The target was a DUF4489 domain-containing protein from Bacillota, and its sequence was: MNSLSKTHSKDDCEPSRKFHKECDVLLKCGNLGSATIPSYSTTPVTVTSLTVNTSRFQNPCTKLEFTSNIAVTAGATAGFTLSFQIFKICTNQLVAVPVGPSFNFNQPTGAAGTDAFTFFVCDCDSCFNDCCTYTVVVTPTGGAGSGSGIVTNATLAAIVVDNTSQCGC
The starting binder was a nanobody with the sequence: QVQLVESGGGLVQAGGSLRLSCAASRSGIFILLMGWYRQAPGKQRELVADIGLFGNTKYADSVKGRFTIARDNAKNTAYLQMNSLKPEDTAVYYCNAVYLLIPILELWGQGTQVTVSS

Computed backbone of the complex, before any changes:
């Protein structure tokens, strides 16, 4: 059907453009989290999580965005290195699986300070269940003499769209 | 339920070597941290070594340069190579693993005796 005329004033203030699509978008923002990382730690910690229900989407594709501040303590004699990995576990799954790659934060030797640290991943693979919890796990990867720090203001947000031709992009 | 299967202990002369192994009983899980603690009679359990998912390691000062920890992520197995063993290394060695089931959970092995004779 060709009810959408591209030749007739579609670039004007015509209201019909706002009614072309009936595609839904889900935005979900998580709560703030934090994690304290002691010197020369190897212990992974959970910094934040977010549960997303995509059951109303036929072919969901979820963009996950993580934001945080990372404060590195003054007086460190070696660098401070963290690896961030998002995992998901959905209803009826027994174990969490990684989503996307890991992302590294590295503060070289001797520096103290606070930096914003953000990354995103996309999860467009179908899962067995439409309700999944995404968890951000932080792993310290520095060696002996590594500094300490705090991951603060950590939050995870999700935007879900339907990845089908019916929703036209 | 995930279990840790330990092997490789035993009796050895001072200056000798042993290699401990610890395998998770289930494939397909992501173990975030694996390592060993040890406990000698009358003493508290202490960390010997651990290794994270990304190959990052930590060693007790008393074993640095003599012990090496490694892991095979495909098999969810860690290995502790113990060289230049001393009588003070005599203890029960416990495998420890940390994994994500929301929240993060910790597992312990049953323990492996290591005895170093002088």

Residues were numbered sequentially along each chain. The structures and the outcomes alike were computed by models, and none was measured in an experiment. Each mutant was built from the best design so far, called the parent, and replaced it only when predicted to bind better.

The binder's three CDRs met a site on the target made of β-strands and the loops beside them. Part of it was greasy: Phe87, Ile89, Val45, Val95 and Pro98 of the target lay under Ile29, Phe30 and Leu32 of CDR1 and Leu100, Ile102 and Ile104 of CDR3. The rest was more polar. There Asp50 of CDR2 hydrogen-bonded to the target's Thr42, Phe54 packed among Ser83, Ser102, Thr139 and Thr141, and the Asn56 side chain hydrogen-bonded to the backbone of Pro140. Lys58 and Tyr59 met the target's Tyr40, and Leu33 packed against Thr42 and Pro44.

The first mutant carried I29V, in CDR1, where the parent's isoleucine packed against the target's Val95. The target was predicted to find this mutant a looser partner than the parent, so Ile29 was kept. Val29 still rested on Val95. Valine is one carbon shorter than isoleucine, and the likeliest reason was a slightly thinner greasy contact.

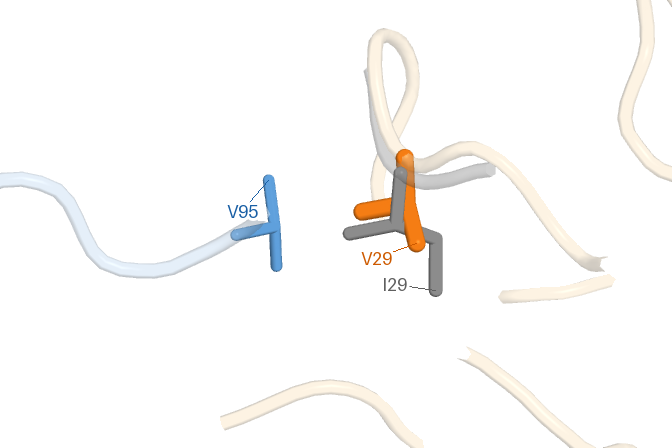
Close-up of I29V, with the old side chain in gray, the new one in orange and the target's Val95 in blue. Here and below, any dashes link polar atoms that lie close in one sampled model; the discussion ignores those that don't recur across predictions.

The next swap, L33D, was also in CDR1. Leu33 of the parent packed against Thr42 and Pro44 of the target. In the L33D mutant, recognition of the target was predicted to be far poorer, and the parent stood. The model could not place the mutant reliably, so no new contacts could be read. Aspartate puts a negative charge where an uncharged side chain had packed, which probably cost the binder that contact.

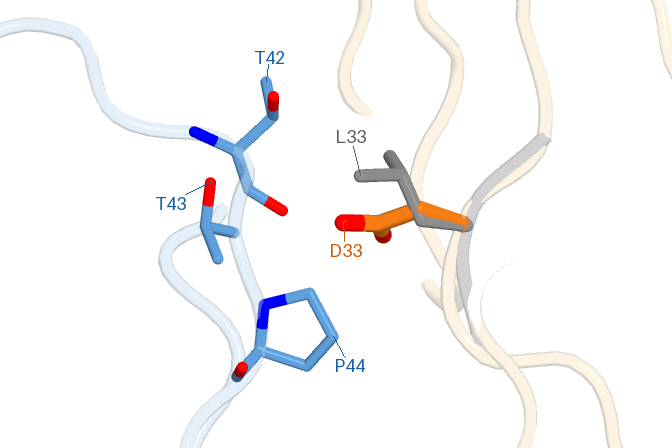
L33D laid onto the earlier design's pose, with the target's Thr42, Thr43 and Pro44.

N56H changed CDR2. The parent's Asn56 used its side chain to hydrogen-bond to the backbone of Pro140 and also packed on Thr141. Binding under N56H was predicted to be impaired, and asparagine was retained. His56 still packed on Thr141 but had lost the hydrogen bond, and Phe54 had let go of Thr139 and Thr141. Elsewhere, Tyr99 now packed on Val95, and Leu100 formed a backbone-to-backbone hydrogen bond with Ala96. The bulkier histidine ring probably fitted this spot less well than the small amide.

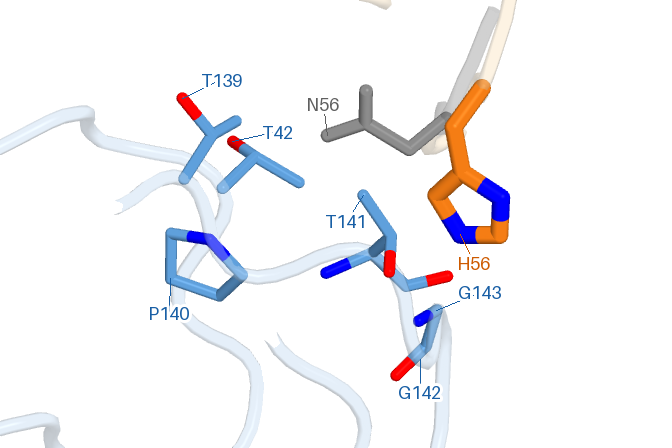
Close-up of N56H beside the target's Thr139, Pro140, Thr141 and neighboring glycines.

N56R+I102L paired a second swap at position 56 with one in CDR3, where Ile102 packed on the target's Ile89 and Thr133. The N56R+I102L form was predicted to grip the target far less tightly than the parent, which was left unchanged. No dependable arrangement of the complex emerged. Arginine is much larger than asparagine and positively charged, a plausible cause, but this mutant could not show how much I102L contributed.

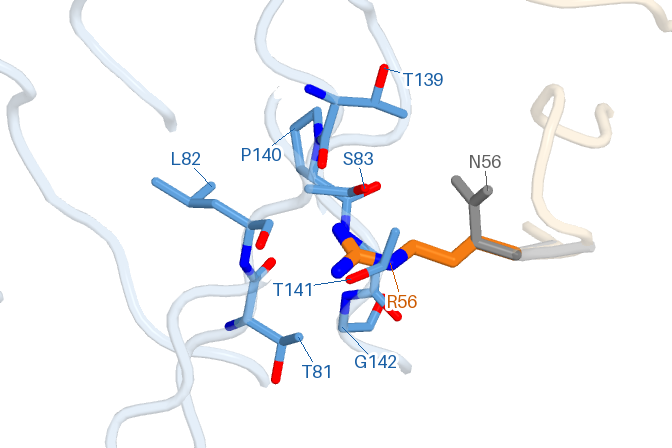
N56R, from the double mutant, laid onto the earlier design's pose near the target's Ser83, Thr139, Pro140 and Thr141.

N56R was then tested alone in the same parent, replacing the asparagine that bonded to Pro140 and packed on Thr141. The interaction between the target and this mutant was predicted to suffer badly, and Asn56 stayed. Again the predicted complex was too uncertain to yield contacts. The arginine was therefore enough by itself for a large loss, probably through its size and charge, and I102L remained unjudged.

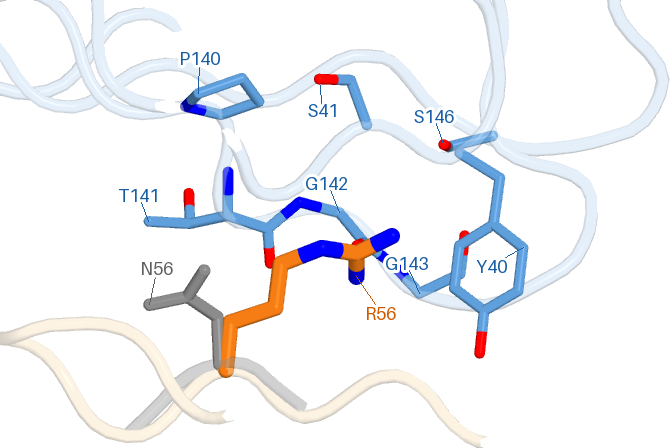
N56R alone, laid onto the earlier design's pose near the target's Tyr40, Pro140 and Thr141.

L101G stripped a side chain from CDR3. Leu101 of the parent made only slight contact with the target's Ile89 and Leu94. Next to the parent, the L101G mutant was predicted to bind better, and it became the new parent. Gly101 kept the same slight contact. Tyr99 now packed on Val95 and Leu100 gained a backbone-to-backbone hydrogen bond with Ala96, while Ile102 lost Thr133. The N56H mutant had shown the same two gains yet ranked below its parent, so they could not be the whole explanation. Perhaps the flexible glycine simply let the loop settle more easily.

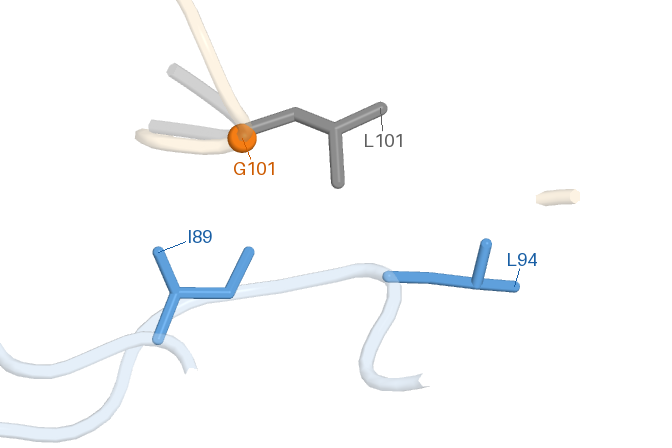
Close-up of L101G beside the target's Ile89 and Leu94.

With Gly101 in place, N56R was introduced into the new parent, where Asn56 still bonded to the backbone of Pro140 and packed on Thr141. The target was predicted to find this mutant a much looser partner, and the parent was kept. Its interface could not be modelled with confidence. The change in CDR3 had not made room for a long, charged side chain here, it seemed.

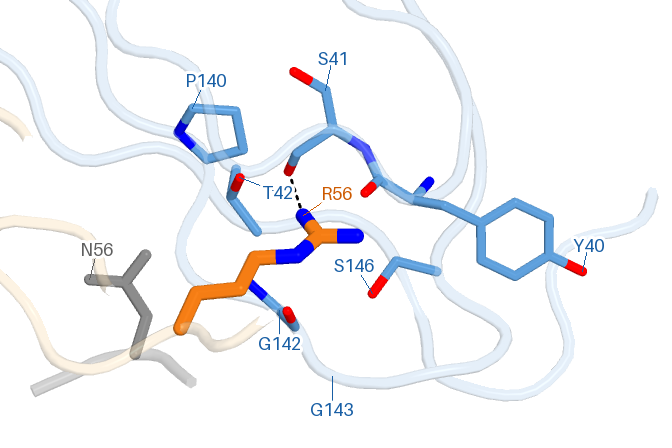
Close-up of N56R in the Gly101 background, with the target's Tyr40, Thr42 and Pro140.

F30M+Y99K replaced two aromatic residues. In the parent, Phe30 packed on Phe87 and Pro98 of the target, and Tyr99 on Val95. In the double mutant, recognition of the target was predicted to be far poorer, so both aromatics remained. No contacts could be assigned with any assurance. Both swaps removed an aromatic ring and one added a positive charge beside a greasy patch, but their shares could not be separated.

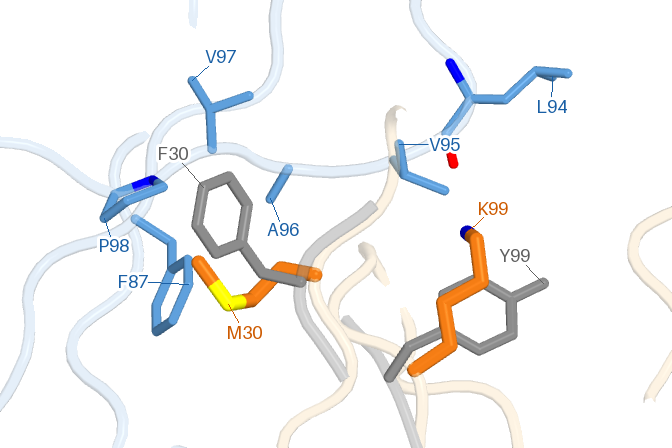
F30M and Y99K laid onto the earlier design's pose, near the target's Phe87, Val95 and Pro98.

L53F+Y99F joined a CDR2 swap to another at position 99. Leu53 had no steady contact with the target, while Tyr99 packed on Val95. Binding under L53F+Y99F was predicted to be severely impaired, and the parent went forward unaltered. The model settled on no reliable interface. Y99F removes only a hydroxyl and L53F adds bulk at a residue that was not touching the target, so the parent's contacts did not explain the size of the loss.

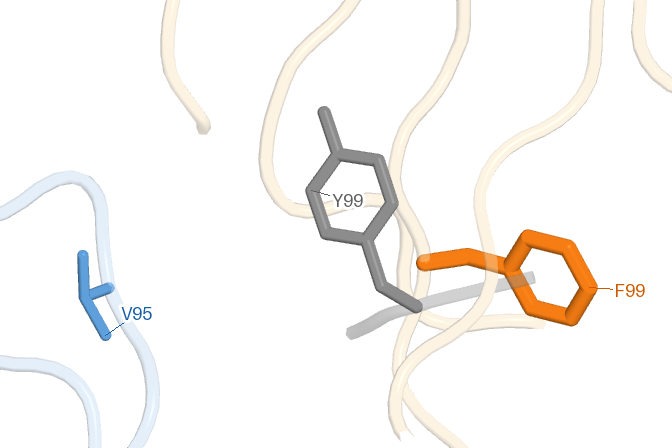
Close-up of Y99F, from the double mutant, beside the target's Val95.

N56H+L100I returned histidine to position 56 and altered CDR3. Leu100 packed on the target's Phe87, Ala96 and Thr135 and shared a backbone-to-backbone hydrogen bond with Ala96. The N56H+L100I form was predicted to grip the target far less tightly, and neither swap was kept. The modelled complex was too unsure to interpret. Isoleucine is as greasy as leucine but branches closer to the backbone, which may have disturbed the packing; the histidine may equally have been at fault.

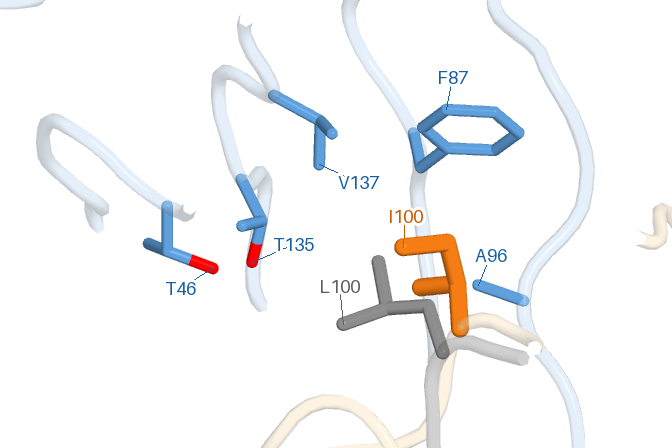
Close-up of L100I, from the double mutant, with the target's Phe87, Ala96 and Thr135.

F54N+G101Y replaced the CDR2 phenylalanine, which packed on Ser83, Ser102, Thr139 and Thr141, and put a large side chain where Gly101 only grazed Ile89 and Leu94. The interaction between the target and this mutant was predicted to suffer badly, and the parent was retained. No trustworthy contacts were left to describe. Asparagine is too small to replace the packing of a phenylalanine, a likely part of the cause, though the new tyrosine could not be cleared.

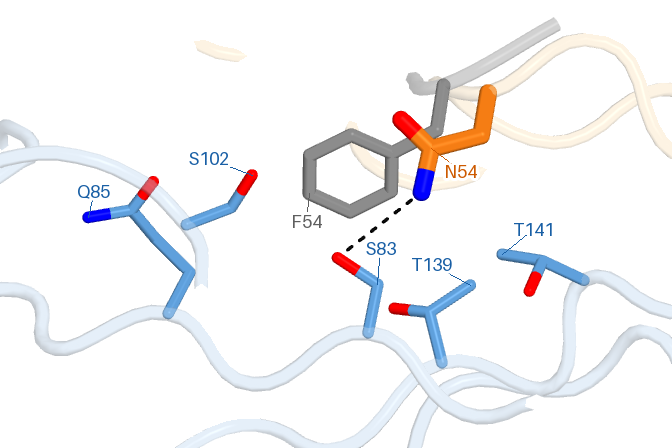
Close-up of F54N, from the double mutant, among the target's Ser83, Ser102, Thr139 and Thr141.

Y99H changed position 99 alone, where Tyr99 packed on the target's Val95. Next to the parent, the Y99H mutant was predicted to bind far worse, and the tyrosine stayed. The model offered no firm placement for it. Histidine has a smaller, more polar ring, but losing contact with a single valine seemed too little to account for so large a drop.

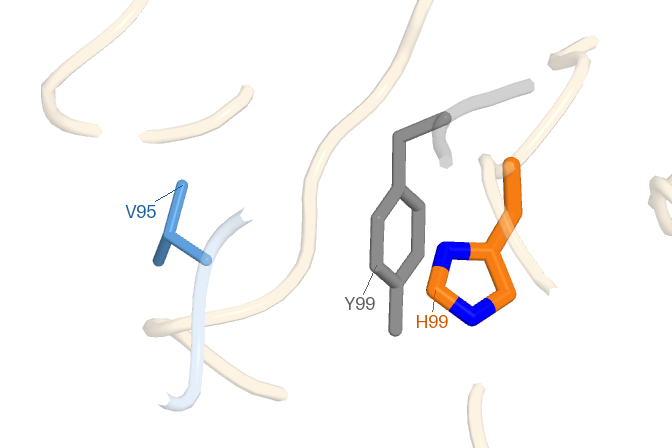
Close-up of Y99H beside the target's Val95.

L32F+Y59I altered CDR1 and the end of CDR2. Leu32 packed on Pro44 and Phe87 of the target, and Tyr59 made a hydrogen bond to Tyr40 through its own backbone. The target was predicted to find this mutant a much looser partner, and the parent held its place. No interface could be read with confidence. Since the bond from Tyr59 did not depend on its side chain, the contacts gave no clear reason, and the two swaps could not be told apart.

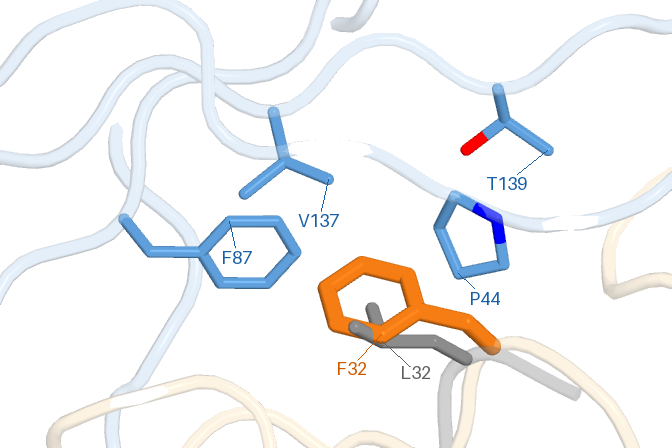
Close-up of L32F, from the double mutant, with the target's Pro44, Phe87 and Val137.

F54Y kept an aromatic ring at position 54, where the parent's phenylalanine packed on Ser83, Ser102, Thr139 and Thr141. In the F54Y mutant, recognition of the target was predicted to be better, and Tyr54 joined Gly101 in the new parent. The tyrosine packed on the same four residues. All four carry hydroxyl groups, so the extra hydroxyl of tyrosine probably suited these surroundings better than a bare ring.

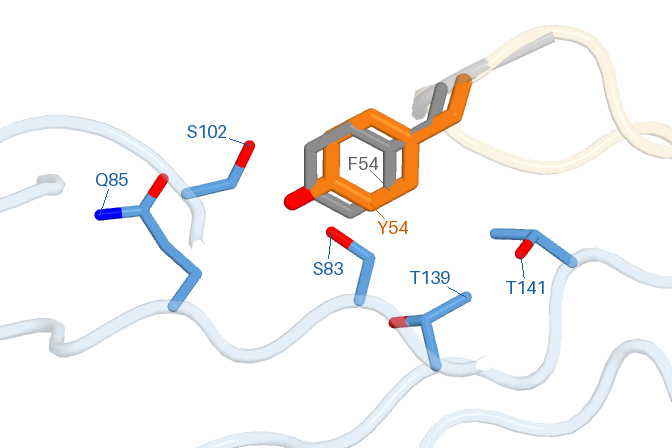
Close-up of F54Y among the target's Ser83, Ser102, Thr139 and Thr141.

N56R was examined in this parent too, where Asn56 kept its bond to the backbone of Pro140 and its packing on Thr141. Binding under N56R was predicted to be severely impaired, and the parent was unchanged. The interface again could not be resolved reliably. Tyr54 next door had apparently not made the large, charged arginine any more acceptable.

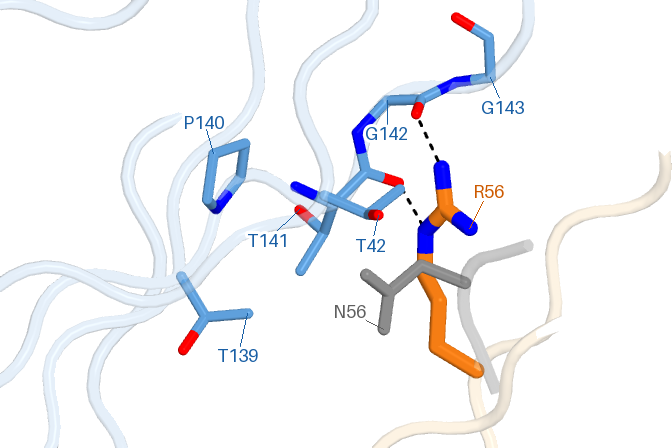
Close-up of N56R in the Tyr54 background, with the target's Thr42, Pro140 and Thr141.

N56K tried the other long, positively charged side chain in place of the same asparagine and its two contacts. The N56K form was predicted to grip the target far less tightly, and Asn56 was kept. No secure contacts could be listed. Lysine shares its length and positive charge with arginine, and those shared features were the simplest explanation.

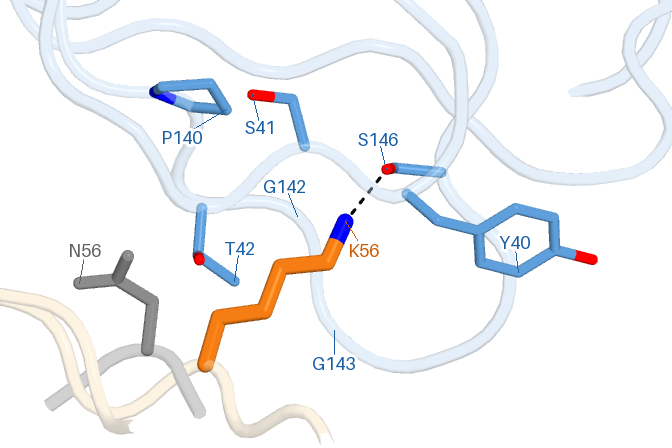
Close-up of N56K near the target's Tyr40, Thr42 and Pro140.

G52N+L100P combined a CDR2 glycine that had no steady target contact with the CDR3 leucine that packed on Phe87, Ala96 and Thr135 and bonded to Ala96 through its backbone. The interaction between the target and this mutant was predicted to benefit, and both swaps entered the new parent. The Asn52 side chain hydrogen-bonded to the backbones of Thr42 and Pro140 and packed on Thr42 and Thr139. Pro100 kept Phe87 and Ala96 but lost Thr135 and the backbone bond. Tyr54 gained a hydrogen bond to Ser83 and lost its packing on Ser102, Asn56 moved its bond from the backbone of Pro140 to that of Thr141, Ile102 packed on Thr133, and Asp50 no longer packed on Thr42. The new polar contacts of Asn52 probably helped, but the proline's share was not isolated.

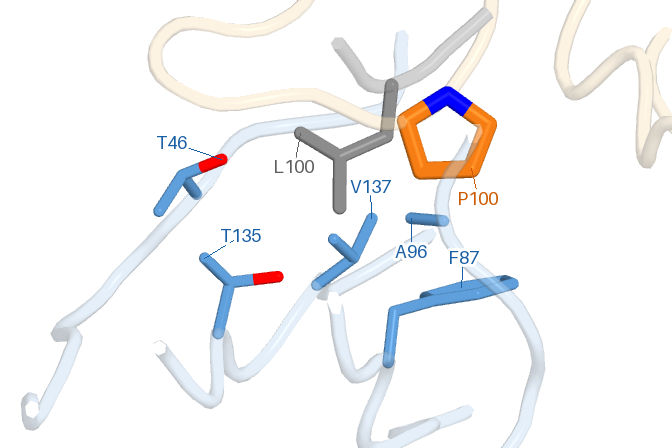
Close-up of L100P, from the double mutant, with the target's Phe87, Ala96 and Thr135.

R26L+L32F changed two CDR1 residues: Arg26, which packed on the target's Val95, and Leu32, which packed on Pro44 and Phe87. Next to the parent, the R26L+L32F mutant was predicted to bind worse, and neither swap was adopted. Leu26 had no steady contact, whereas Phe32 kept both of its partners and added Val137. The lost contact at position 26 may have outweighed the gain at position 32, although the pair was never split.

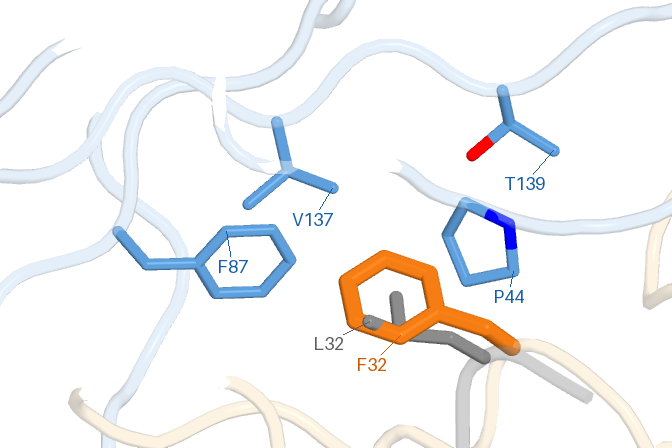
Close-up of L32F, from the double mutant, with the target's Pro44, Phe87 and Val137.

The best design overall was therefore the parent carrying G52N, F54Y, L100P and L101G, predicted to bind far better than the starting nanobody through a confidently modelled interface. Its sequence was: QVQLVESGGGLVQAGGSLRLSCAASRSGIFILLMGWYRQAPGKQRELVADINLYGNTKYADSVKGRFTIARDNAKNTAYLQMNSLKPEDTAVYYCNAVYPGIPILELWGQGTQVTVSS

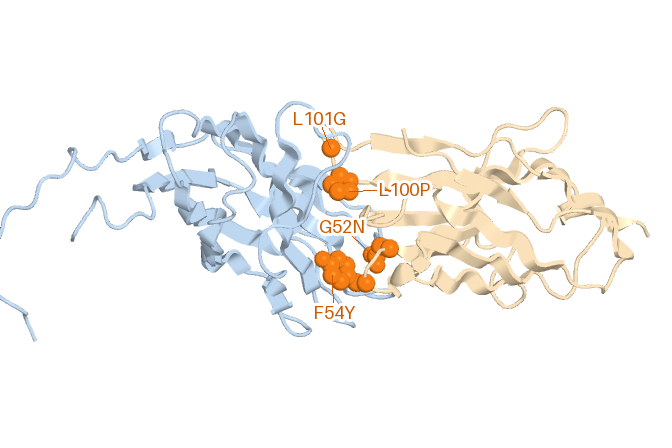
The whole final complex, with the target in pale blue, the binder in pale orange and the side chains that differ from the start as orange spheres.

Taken together, the predictions favored a binder that met this target with two kinds of surface. Against the strands and the greasy loop, they favored uncharged, well-filled side chains: Ile29 on Val95, Phe30 on Phe87 and Pro98, Leu32 on Pro44 and Phe87, Leu33 on Thr42 and Pro44, and Ile102 and Ile104 on the strand residues. Even trimming Ile29 to valine was predicted to cost binding, and a negative charge at position 33 cost far more. Phe30, Leu32 and Ile102 were altered only alongside other residues, so their individual weight remained uncertain.

Against the threonines, serines and exposed backbone of the polar side, CDR2 did best with side chains that could both pack and hydrogen-bond. Tyrosine was favored over phenylalanine at position 54, and asparagine served well at position 52, though only in company with L100P. Position 56 gave the firmest lesson: asparagine was favored, histidine was poorer, and arginine or lysine brought a large predicted loss, so long, positively charged side chains were best avoided there.

In CDR3, glycine was favored over leucine at position 101, where a side chain had found little to hold. Proline was tolerated at position 100 within a better pair, while isoleucine appeared only in a poor one. Tyr99 was best left alone, since histidine by itself was predicted to be very damaging, for reasons its single contact did not explain.